Mutations in an antibody Fv modelled against a Luteibacter IS402-like protein

This site on the Luteibacter insertion element IS402-like domain-containing protein posed a mixed chemical problem. Its helices and loops presented arginines and lysines, which are costly to bury without polar partners, alongside aromatic and aliphatic groups suited to nonpolar contact. All structures and binding changes were computed, and none was measured in the laboratory.

Target sequence: MINDELWQQLAESLPGVPWGRKLHGKRDRAVFEVMAYLAVNGGHWFDVAPGGAGPSGLLCWRRYLAWREAGAWPELWRTLHAGLLAMGHGVAPRVPGHAVADMAPASFWASQRRSDAVAEAAG

Starting Fv: VH: EVKLEESGGGLVQPGGSMKLSCVASGITLSKYFVSWVRQSPEKGLEWVAEIFPLKPDEATHYAASVKGRFTISRDDSKSSVYLQMNNLRPEDTGIYYCTTLNLALEVFDYWGQGTSLTVSS VL: DIVLTQSPASLAVSLGQRATISCRASESLDFAGEDDLNWFQQRPGQPPKLLIYAASNLYSGVPARFSGSGSGTDFSLNIHPMEEDDTAMYFCQQMYKLPYTFGGGTKLEIK

Co-folded model of the target and the binder:
């Protein structure tokens, strides 16, 4: 899901040292692959098993918190979401405890309710 | 200057209870994950528990050896973290440190001097 | 749980020489070329002090004579040149998954 173009856009918004282990690192790109998967399919951070094909949910969650604390997450989310839309992927429903409920801001969920209301009224 | 200071240790009989405190100054503790790590000659360094600044249902984790007996809690208004220890066993004996997770680097960077707990009859 | 096995348990090194301490993990700590393995120094009567994080990154304020290397399951801490102040216990520690675990420690002293 994270092609080279999307990765370059995400990397431009990543905080510098000390908020990241390495600028534009392979680890952070792989973390975004897990984040993209969870955003599209749903699930908890900790459902992602350690030692699998990608980073563990614990690692991804700590990276998310670090980027949020650095103030970088709103732009990273906008970039990730725009990239997912460009590839034809929608965001999973908001489920309490699921990672996407953390990742997407309140304004995103508010706009989803307005869009749902408009679609309902039209139907 | 960042400073973490543990207190509340002492001598206690098996089956007893004790509450440890960790007080922080020079940092905004509410931005940190805080862990308790204990040390004994027999087992070395052993992670015990952690508390997060986030969701209540994912706010705490415990080592299997203490789960159900120990409760970690925080009071951000007092810049403090606590470890309530119940049903203490001799194997809980050791020096207890509080330590912070540096979120940017994902490491335990600040450590207190430790407080000693002895569980003995 | 990930078991970290350090060797040797005790090491004596002459001033100015190289000390090498090994840590082996029971499963790989690697992801995408980074390993969640840290090294700590502990002097008598003091808490642990972070030296190296993510296998090879020197923590702020730590002298450059300390270095870390390795990946996957096999890691090393190097001290060169050995100085008197380096007499301490040394521990590796993983942050890859819960529970976080430490190695058994290596006592390093001047020969």
């Amino acid at each position: 899901m994270i092609n080279d173009e999307l990765w370059q856009q995400l990397a431009e918004s990543l905080p510098g040292v000390p908020w990241g282990r390495k600028l534009h690192g392979k680890r952070d790109r792989a973390v975004f692959e897990v984040m993209a998967y969870l955003a599209v399919n749903g699930g908890h951070w900790f459902d992602v098993a350690p030692g699998g094909a990608g980073p563990s949910g614990l690692l991804c969650w700590r990276r998310y918190l670090a980027w949020r604390e650095a103030g970088a997450w709103p732009e990273l989310w906008r970039t990730l979401h725009a990239g997912l839309l460009a590839m034809g992927h929608g965001v999973a429903p908001r489920v309490p405890g699921h990672a996407v409920a953390d990742m997407a801001p309140a304004s995103f969920w508010a706009s989803q309710r307005r869009s749902d209301a408009v679609a309902e009224a039209a139907g | 200057e960042v400073k973490l200071e543990e207190s509340g240790g002492g001598l206690v009989q098996p089956g007893g209870s004790m509450k440890l405190s960790c007080v922080a100054s020079g940092i905004t503790l509410s931005k940190y994950f805080v862990s308790w790590v204990r040390q004994s000659p027999e087992k070395g360094l052993e992670w015990v528990a952690e508390i997060f600044p986030l969701k209540p249902d994912e706010a705490t984790h415990y080592a299997a050896s203490v789960k159900g007996r120990f409760t970690i809690s925080r009071d951000d208004s007092k810049s403090s973290v606590y470890l309530q220890m119940n049903n203490l066993r001799p194997e809980d004996t050791g020096i207890y440190y509080c330590t912070t997770l540096n979120l940017a680097l994902e490491v335990f960077d600040y450590w207190g001097q430790g407080t000693s707990l002895t569980v003995s009859s | 749980d990930i078991v970290l096995t350090q060797s040797p348990a005790s090491l004596a090194v002459s001033l100015g020489q190289r000390a090498t301490i090994s840590c082996r993990a029971s499963e790989s700590l690697d992801f995408a070329g980074e390993d969640d393995l840290n090294w700590f120094q502990q002097r008598p009567g003091q808490p642990p002090k972070l030296l190296i994080y993510a296998a090879s990154n020197l923590y702020s304020g730590v002298p450059a004579r300390f270095s870390g290397s390795g990946s996957g399951t096999d890691f090393s801490l190097n001290i060169h040149p050995m100085e008197e102040d380096d007499t301490a216990m040394y521990f590796c520690q993983q942050m890859y998954k819960l529970p976080y675990t430490f190695g058994g420690g290596t006592k390093l002293e001047i020969k």

Binder residues are marked VH or VL and numbered sequentially along each chain; unmarked residues belong to the target. Each variant was built on, and compared with, the best design so far, termed the incumbent.

VH T28P with VL F31L/A32L seemed to enhance predicted affinity and became the incumbent. VL F31 had covered R27, A30, G54 and P55, whereas leucine retained only R27. VL L32 kept alanine's contacts with K26 and R27, position VH 28 remained without a steady partner, and VH K31 gained a salt bridge to E69. Redistributing bulk in CDR-L1 may have improved seating, but no mutation was isolated.

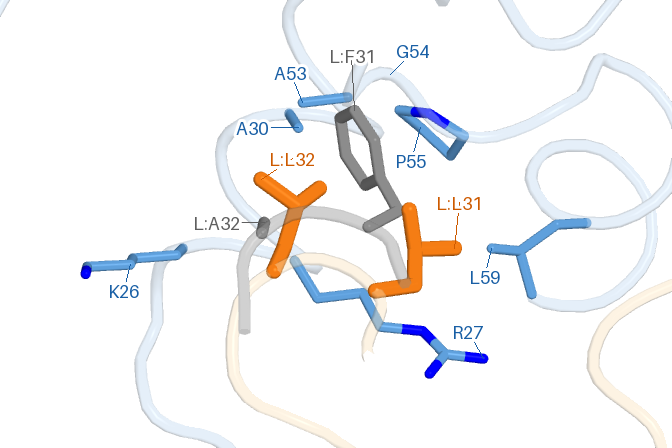
VL F31L/A32L near K26, R27, A30 and P55, with old side chains gray, new ones orange and target residues blue. Each close-up shows one of several predicted models, with close polar atoms joined by dashes; the description keeps to bonds found in a majority of the models.

VH E50I with VL N57S/L98I probably caused a large loss in modelled affinity. Only VL N57 had touched the target, grazing R21, and none of the replacements made steady contact. The pose shifted and VH F52 left W61, suggesting an indirect effect.

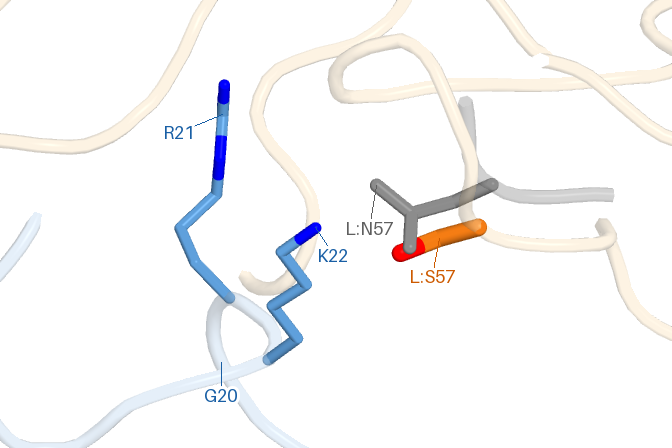
VL N57S near G20, R21 and K22.

VH E50S/L54I with VL Y53L yielded a binder predicted to grip far less firmly than the incumbent. VL Y53, a framework residue, had rested against R21, and the variant could not be placed reliably. Losing that aromatic support may have mattered, as may removing the VH E50 carboxylate, a change shared with the previous variant.

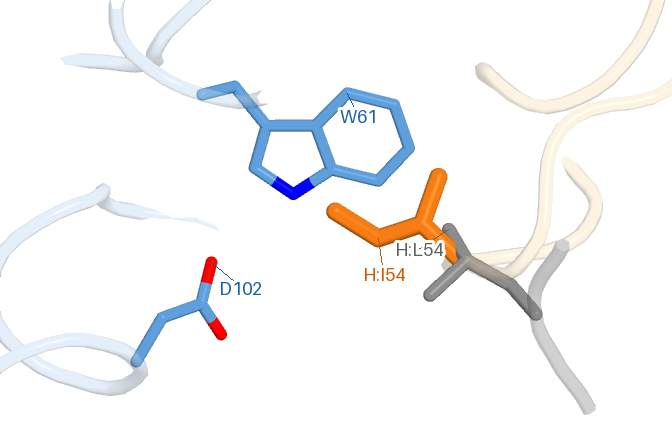
VH L54I near W61 and D102.

VH V34I with VL L32F/Y59H was a large predicted setback. VL F32 kept K26 and R27 and spread onto A30, G54 and P55, the patch once covered by VL F31, while VH L105 lost P18. The other mutated positions had no steady partners. Broader aromatic coverage thus brought no evident benefit.

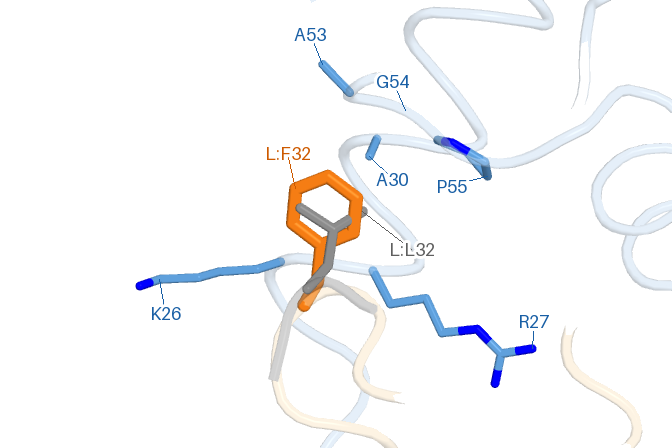
VL L32F near K26, R27, A30 and P55.

VH L105H with VL G33V/N57E appeared to diminish computed affinity. The more polar histidine only grazed P18, against which leucine had nestled, and VL V33 found no partner. In a shifted pose, VL E57 formed a salt bridge with R21 while VL E34 lost its own, so one ion pair apparently just displaced another.

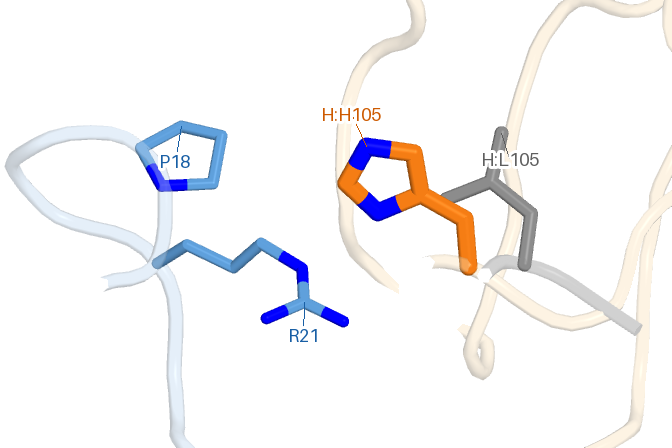
VH L105H beside P18 and R21.

VH F33E probably made no real difference to predicted affinity, and the incumbent was retained. The ring's contacts with L58, W61 and R62 gave way to a salt bridge with R62, and neighbouring CDR-H2 residues gained contacts. These gains plausibly offset the lost nonpolar surface.

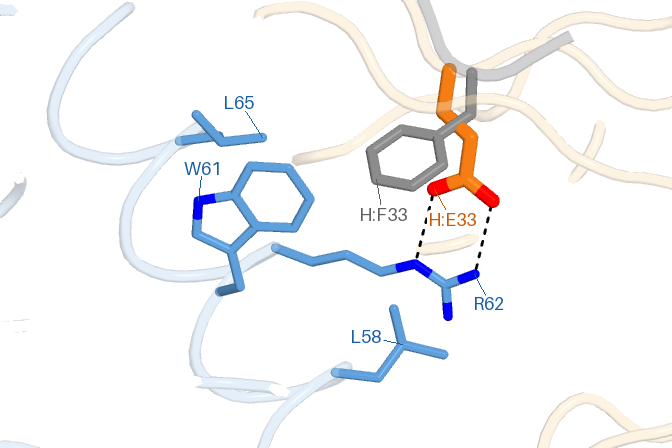
VH F33E among L58, W61, R62 and L65.

VL L31F/L32E/M95Y produced a binder with a much weaker predicted grip. Both leucines had lain against R27, whereas VL M95 had no steady partner. No dependable pose emerged to show whether the added rings or the acid were responsible.

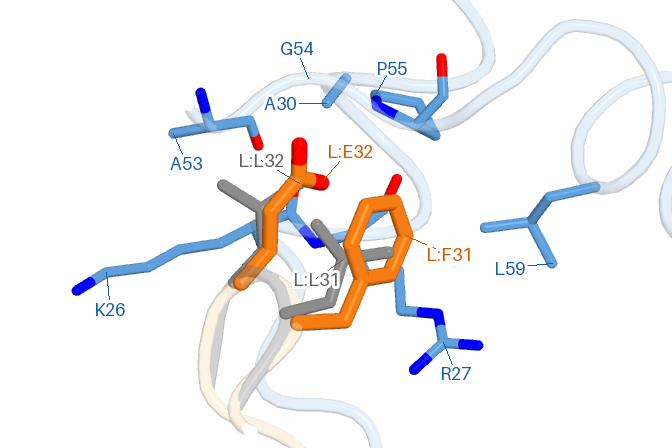
VL L31F/L32E overlaid on the incumbent's pose, near K26, R27 and P55.

VH F33Y/L54S with VL D36E amounted to a major setback in the model. VH F33 had contacted L58, W61 and R62, and VL D36 had paired with R21 and R27. The variant's placement was uncertain, but lengthening the acid could have disturbed those geometrically demanding salt bridges.

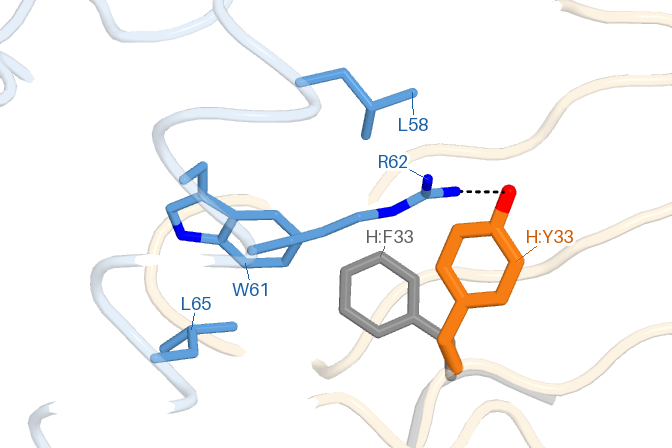
VH F33Y among L58, W61, R62 and L65.

VL G33S seemed to leave predicted affinity intact and was not adopted. Glycine had made no steady contact, and serine added a backbone hydrogen bond with K22. That bond may have been worth little more than the bonds to water it replaced.

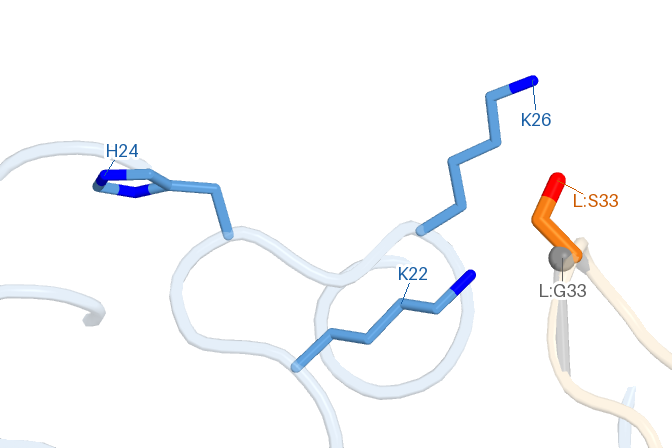
VL G33S near K22, H24 and K26.

VH A59W likely brought no real change in computed affinity and was also set aside. Tryptophan reached F46, where alanine had made no steady contact, and VH P53 gained W61. The position evidently had room for bulk, although the contacts did not explain the lack of benefit.

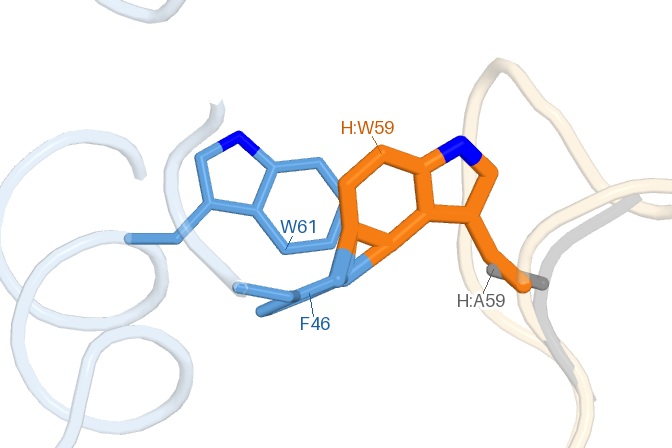
VH A59W near F46 and W61.

VL N57E gave a binder expected to hold about as firmly as the incumbent, which stayed in place. A glancing contact with R21 became one with K22, no salt bridge formed, and VH L105 lost P18. This neutrality suggested that the earlier loss with VL E57 involved its companion mutations.

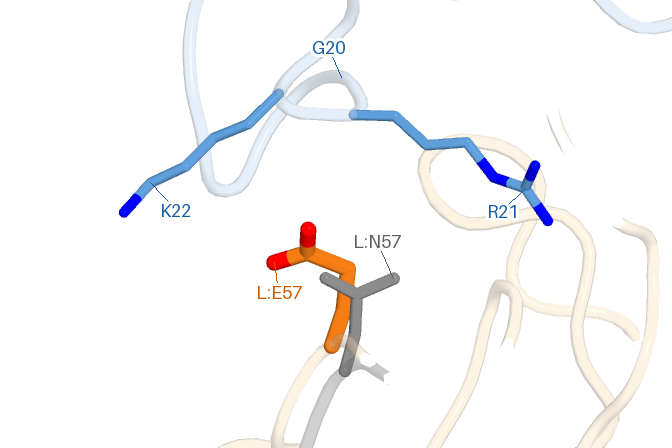
VL N57E near G20, R21 and K22.

VL G33S/L98F/Y100H represented a substantial predicted setback. VL F98 gained L58 as VH F33 lost it, VL S33 brushed K26, and VL H100 grazed R62 as tyrosine had. Because serine alone had been neutral, the CDR-L3 mutations were the likelier cause, perhaps through crowding near L58.

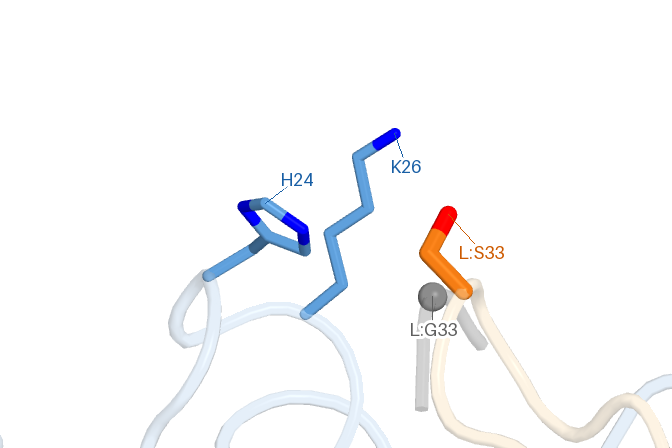
VL G33S near H24 and K26.

VH F52P appeared to enhance modelled affinity and became the incumbent. Phenylalanine had touched F46, L58 and W61, whereas proline kept only W61. VH A59 now met F46 and W61, and VL L31 reached P55, although VH F33 lost L58 and VH L105 lost P18. The compact, rigid proline may have let CDR-H2 settle closer to the target's aromatics.

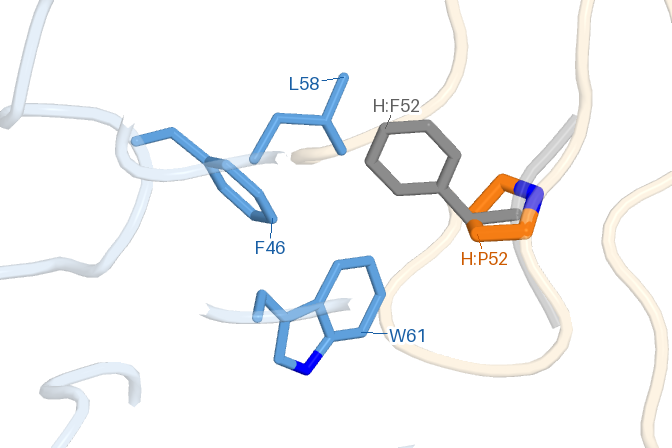
VH F52P near F46, L58 and W61.

VH P52K with VL L31F/Y100L probably incurred a severe loss in predicted affinity. The replaced residues had supplied VH P52's contact with W61, VL L31's with R27 and P55, and VL Y100's hydrogen bond to R62. No reliable pose was obtained, but leucine lacks tyrosine's hydroxyl, and lysine would have added positive charge near a basic surface.

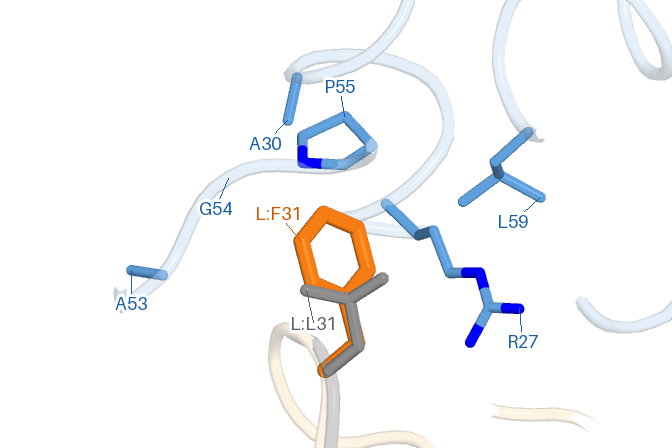
VL L31F overlaid on the incumbent's pose, near R27, A30, G54 and P55.

VH A59I/A104G with VL L32K yielded a binder predicted to grip more firmly, which became the incumbent. VH I59 presented a larger aliphatic group to the same F46 and W61. VH G104 gave up W19 but kept the backbone hydrogen bond with R63. VL K32 retained K26 and R27, added A30 and hydrogen-bonded to the A53 backbone. Lysine's long chain and polar tip may have suited this spot despite nearby positive charges, though credit could not be apportioned.

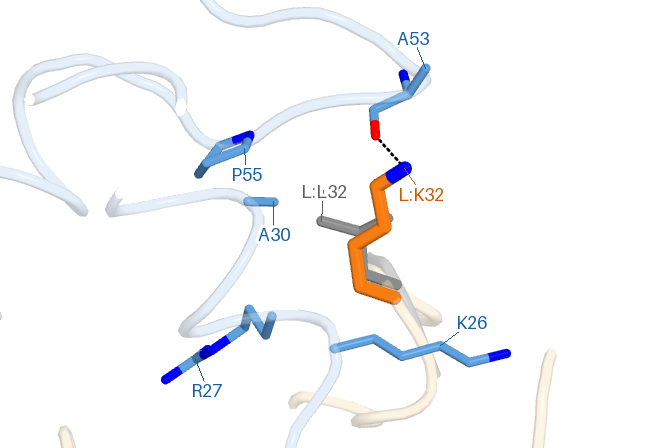
VL L32K among K26, R27, A30 and A53.

VH I59A/L103W/G104A was, by prediction, a large setback. VH L103 had lain against L65 and A66 and made a backbone hydrogen bond with R63. The variant lacked a trustworthy pose. Since both alanines had been accommodated in earlier incumbents, crowding by tryptophan was the leading suspect.

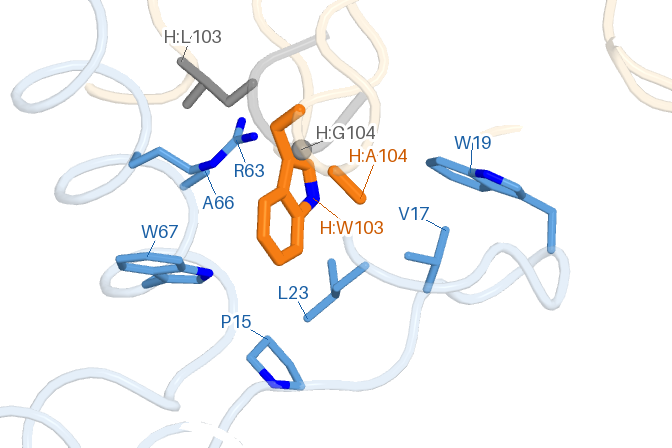
VH L103W/G104A near W19, R63 and A66.

VH E106D with VL L31Y/K32E seemed to diminish predicted affinity sharply. The shorter VH D106 paired with R21, R27 and R62 but lost glutamate's bridge to R63. VL Y31 added R27 and A30 to leucine's G54 and P55, while VL E32 lost A30 and the A53 hydrogen bond. The backbone bonds from VH L103 and VH G104 to R63 also disappeared, as did VH E50's salt bridge with R62, suggesting a disrupted polar network.

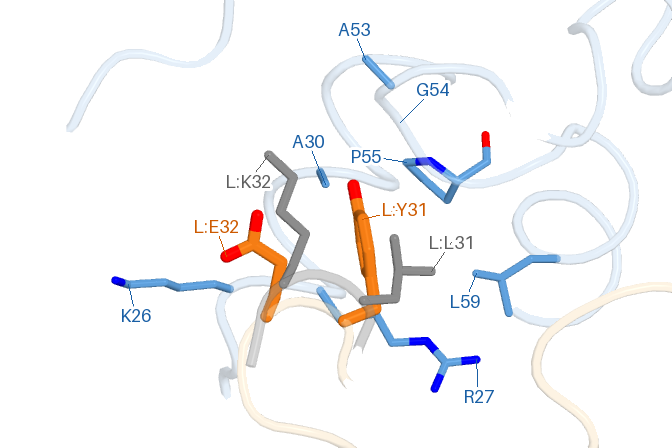
VL L31Y/K32E near K26, R27, A53 and P55.

The best design therefore carried VH T28P/F52P/A59I/A104G and VL F31L/A32K. It had a confidently modelled interface and was predicted to bind far better than the starting Fv.

Final Fv: VH: EVKLEESGGGLVQPGGSMKLSCVASGIPLSKYFVSWVRQSPEKGLEWVAEIPPLKPDEITHYAASVKGRFTISRDDSKSSVYLQMNNLRPEDTGIYYCTTLNLGLEVFDYWGQGTSLTVSS VL: DIVLTQSPASLAVSLGQRATISCRASESLDLKGEDDLNWFQQRPGQPPKLLIYAASNLYSGVPARFSGSGSGTDFSLNIHPMEEDDTAMYFCQQMYKLPYTFGGGTKLEIK

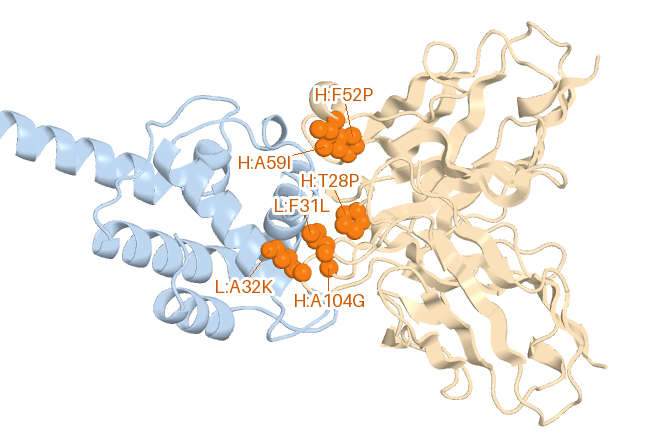
The final complex, with the target pale blue, the binder pale orange and side chains differing from the start as orange spheres.

Overall, the predictions favored acids facing the arginines: VL E34 and VL D36 at R21 and R27, VH E106 at R27 and R63, and VH E50 at R62, which also hydrogen-bonded with VL Y100. VH K31 and VH K55 complemented E69 and D102. Around F46 and W61, the preferred arrangement was a compact proline at VH 52, the only improvement isolated, with isoleucine at VH 59. VH 33 accepted either phenylalanine or glutamate. In CDR-H3, the favored design kept leucines at VH 103 and VH 105 against L65, A66 and P18, with glycine between them and backbone bonds to R63 and R21. In CDR-L1, it had leucine at VL 31 and lysine at VL 32.

The predictions argued against aromatics at VL 31, VL 32 or VH 103, glutamate at VL 32, replacing VH E50 or VL Y100, and changing the length of VL D36 or VH E106, although all these cautions came from combined mutations. Extra contacts at VL 33 or VH 59 were not in themselves enough to raise predicted affinity.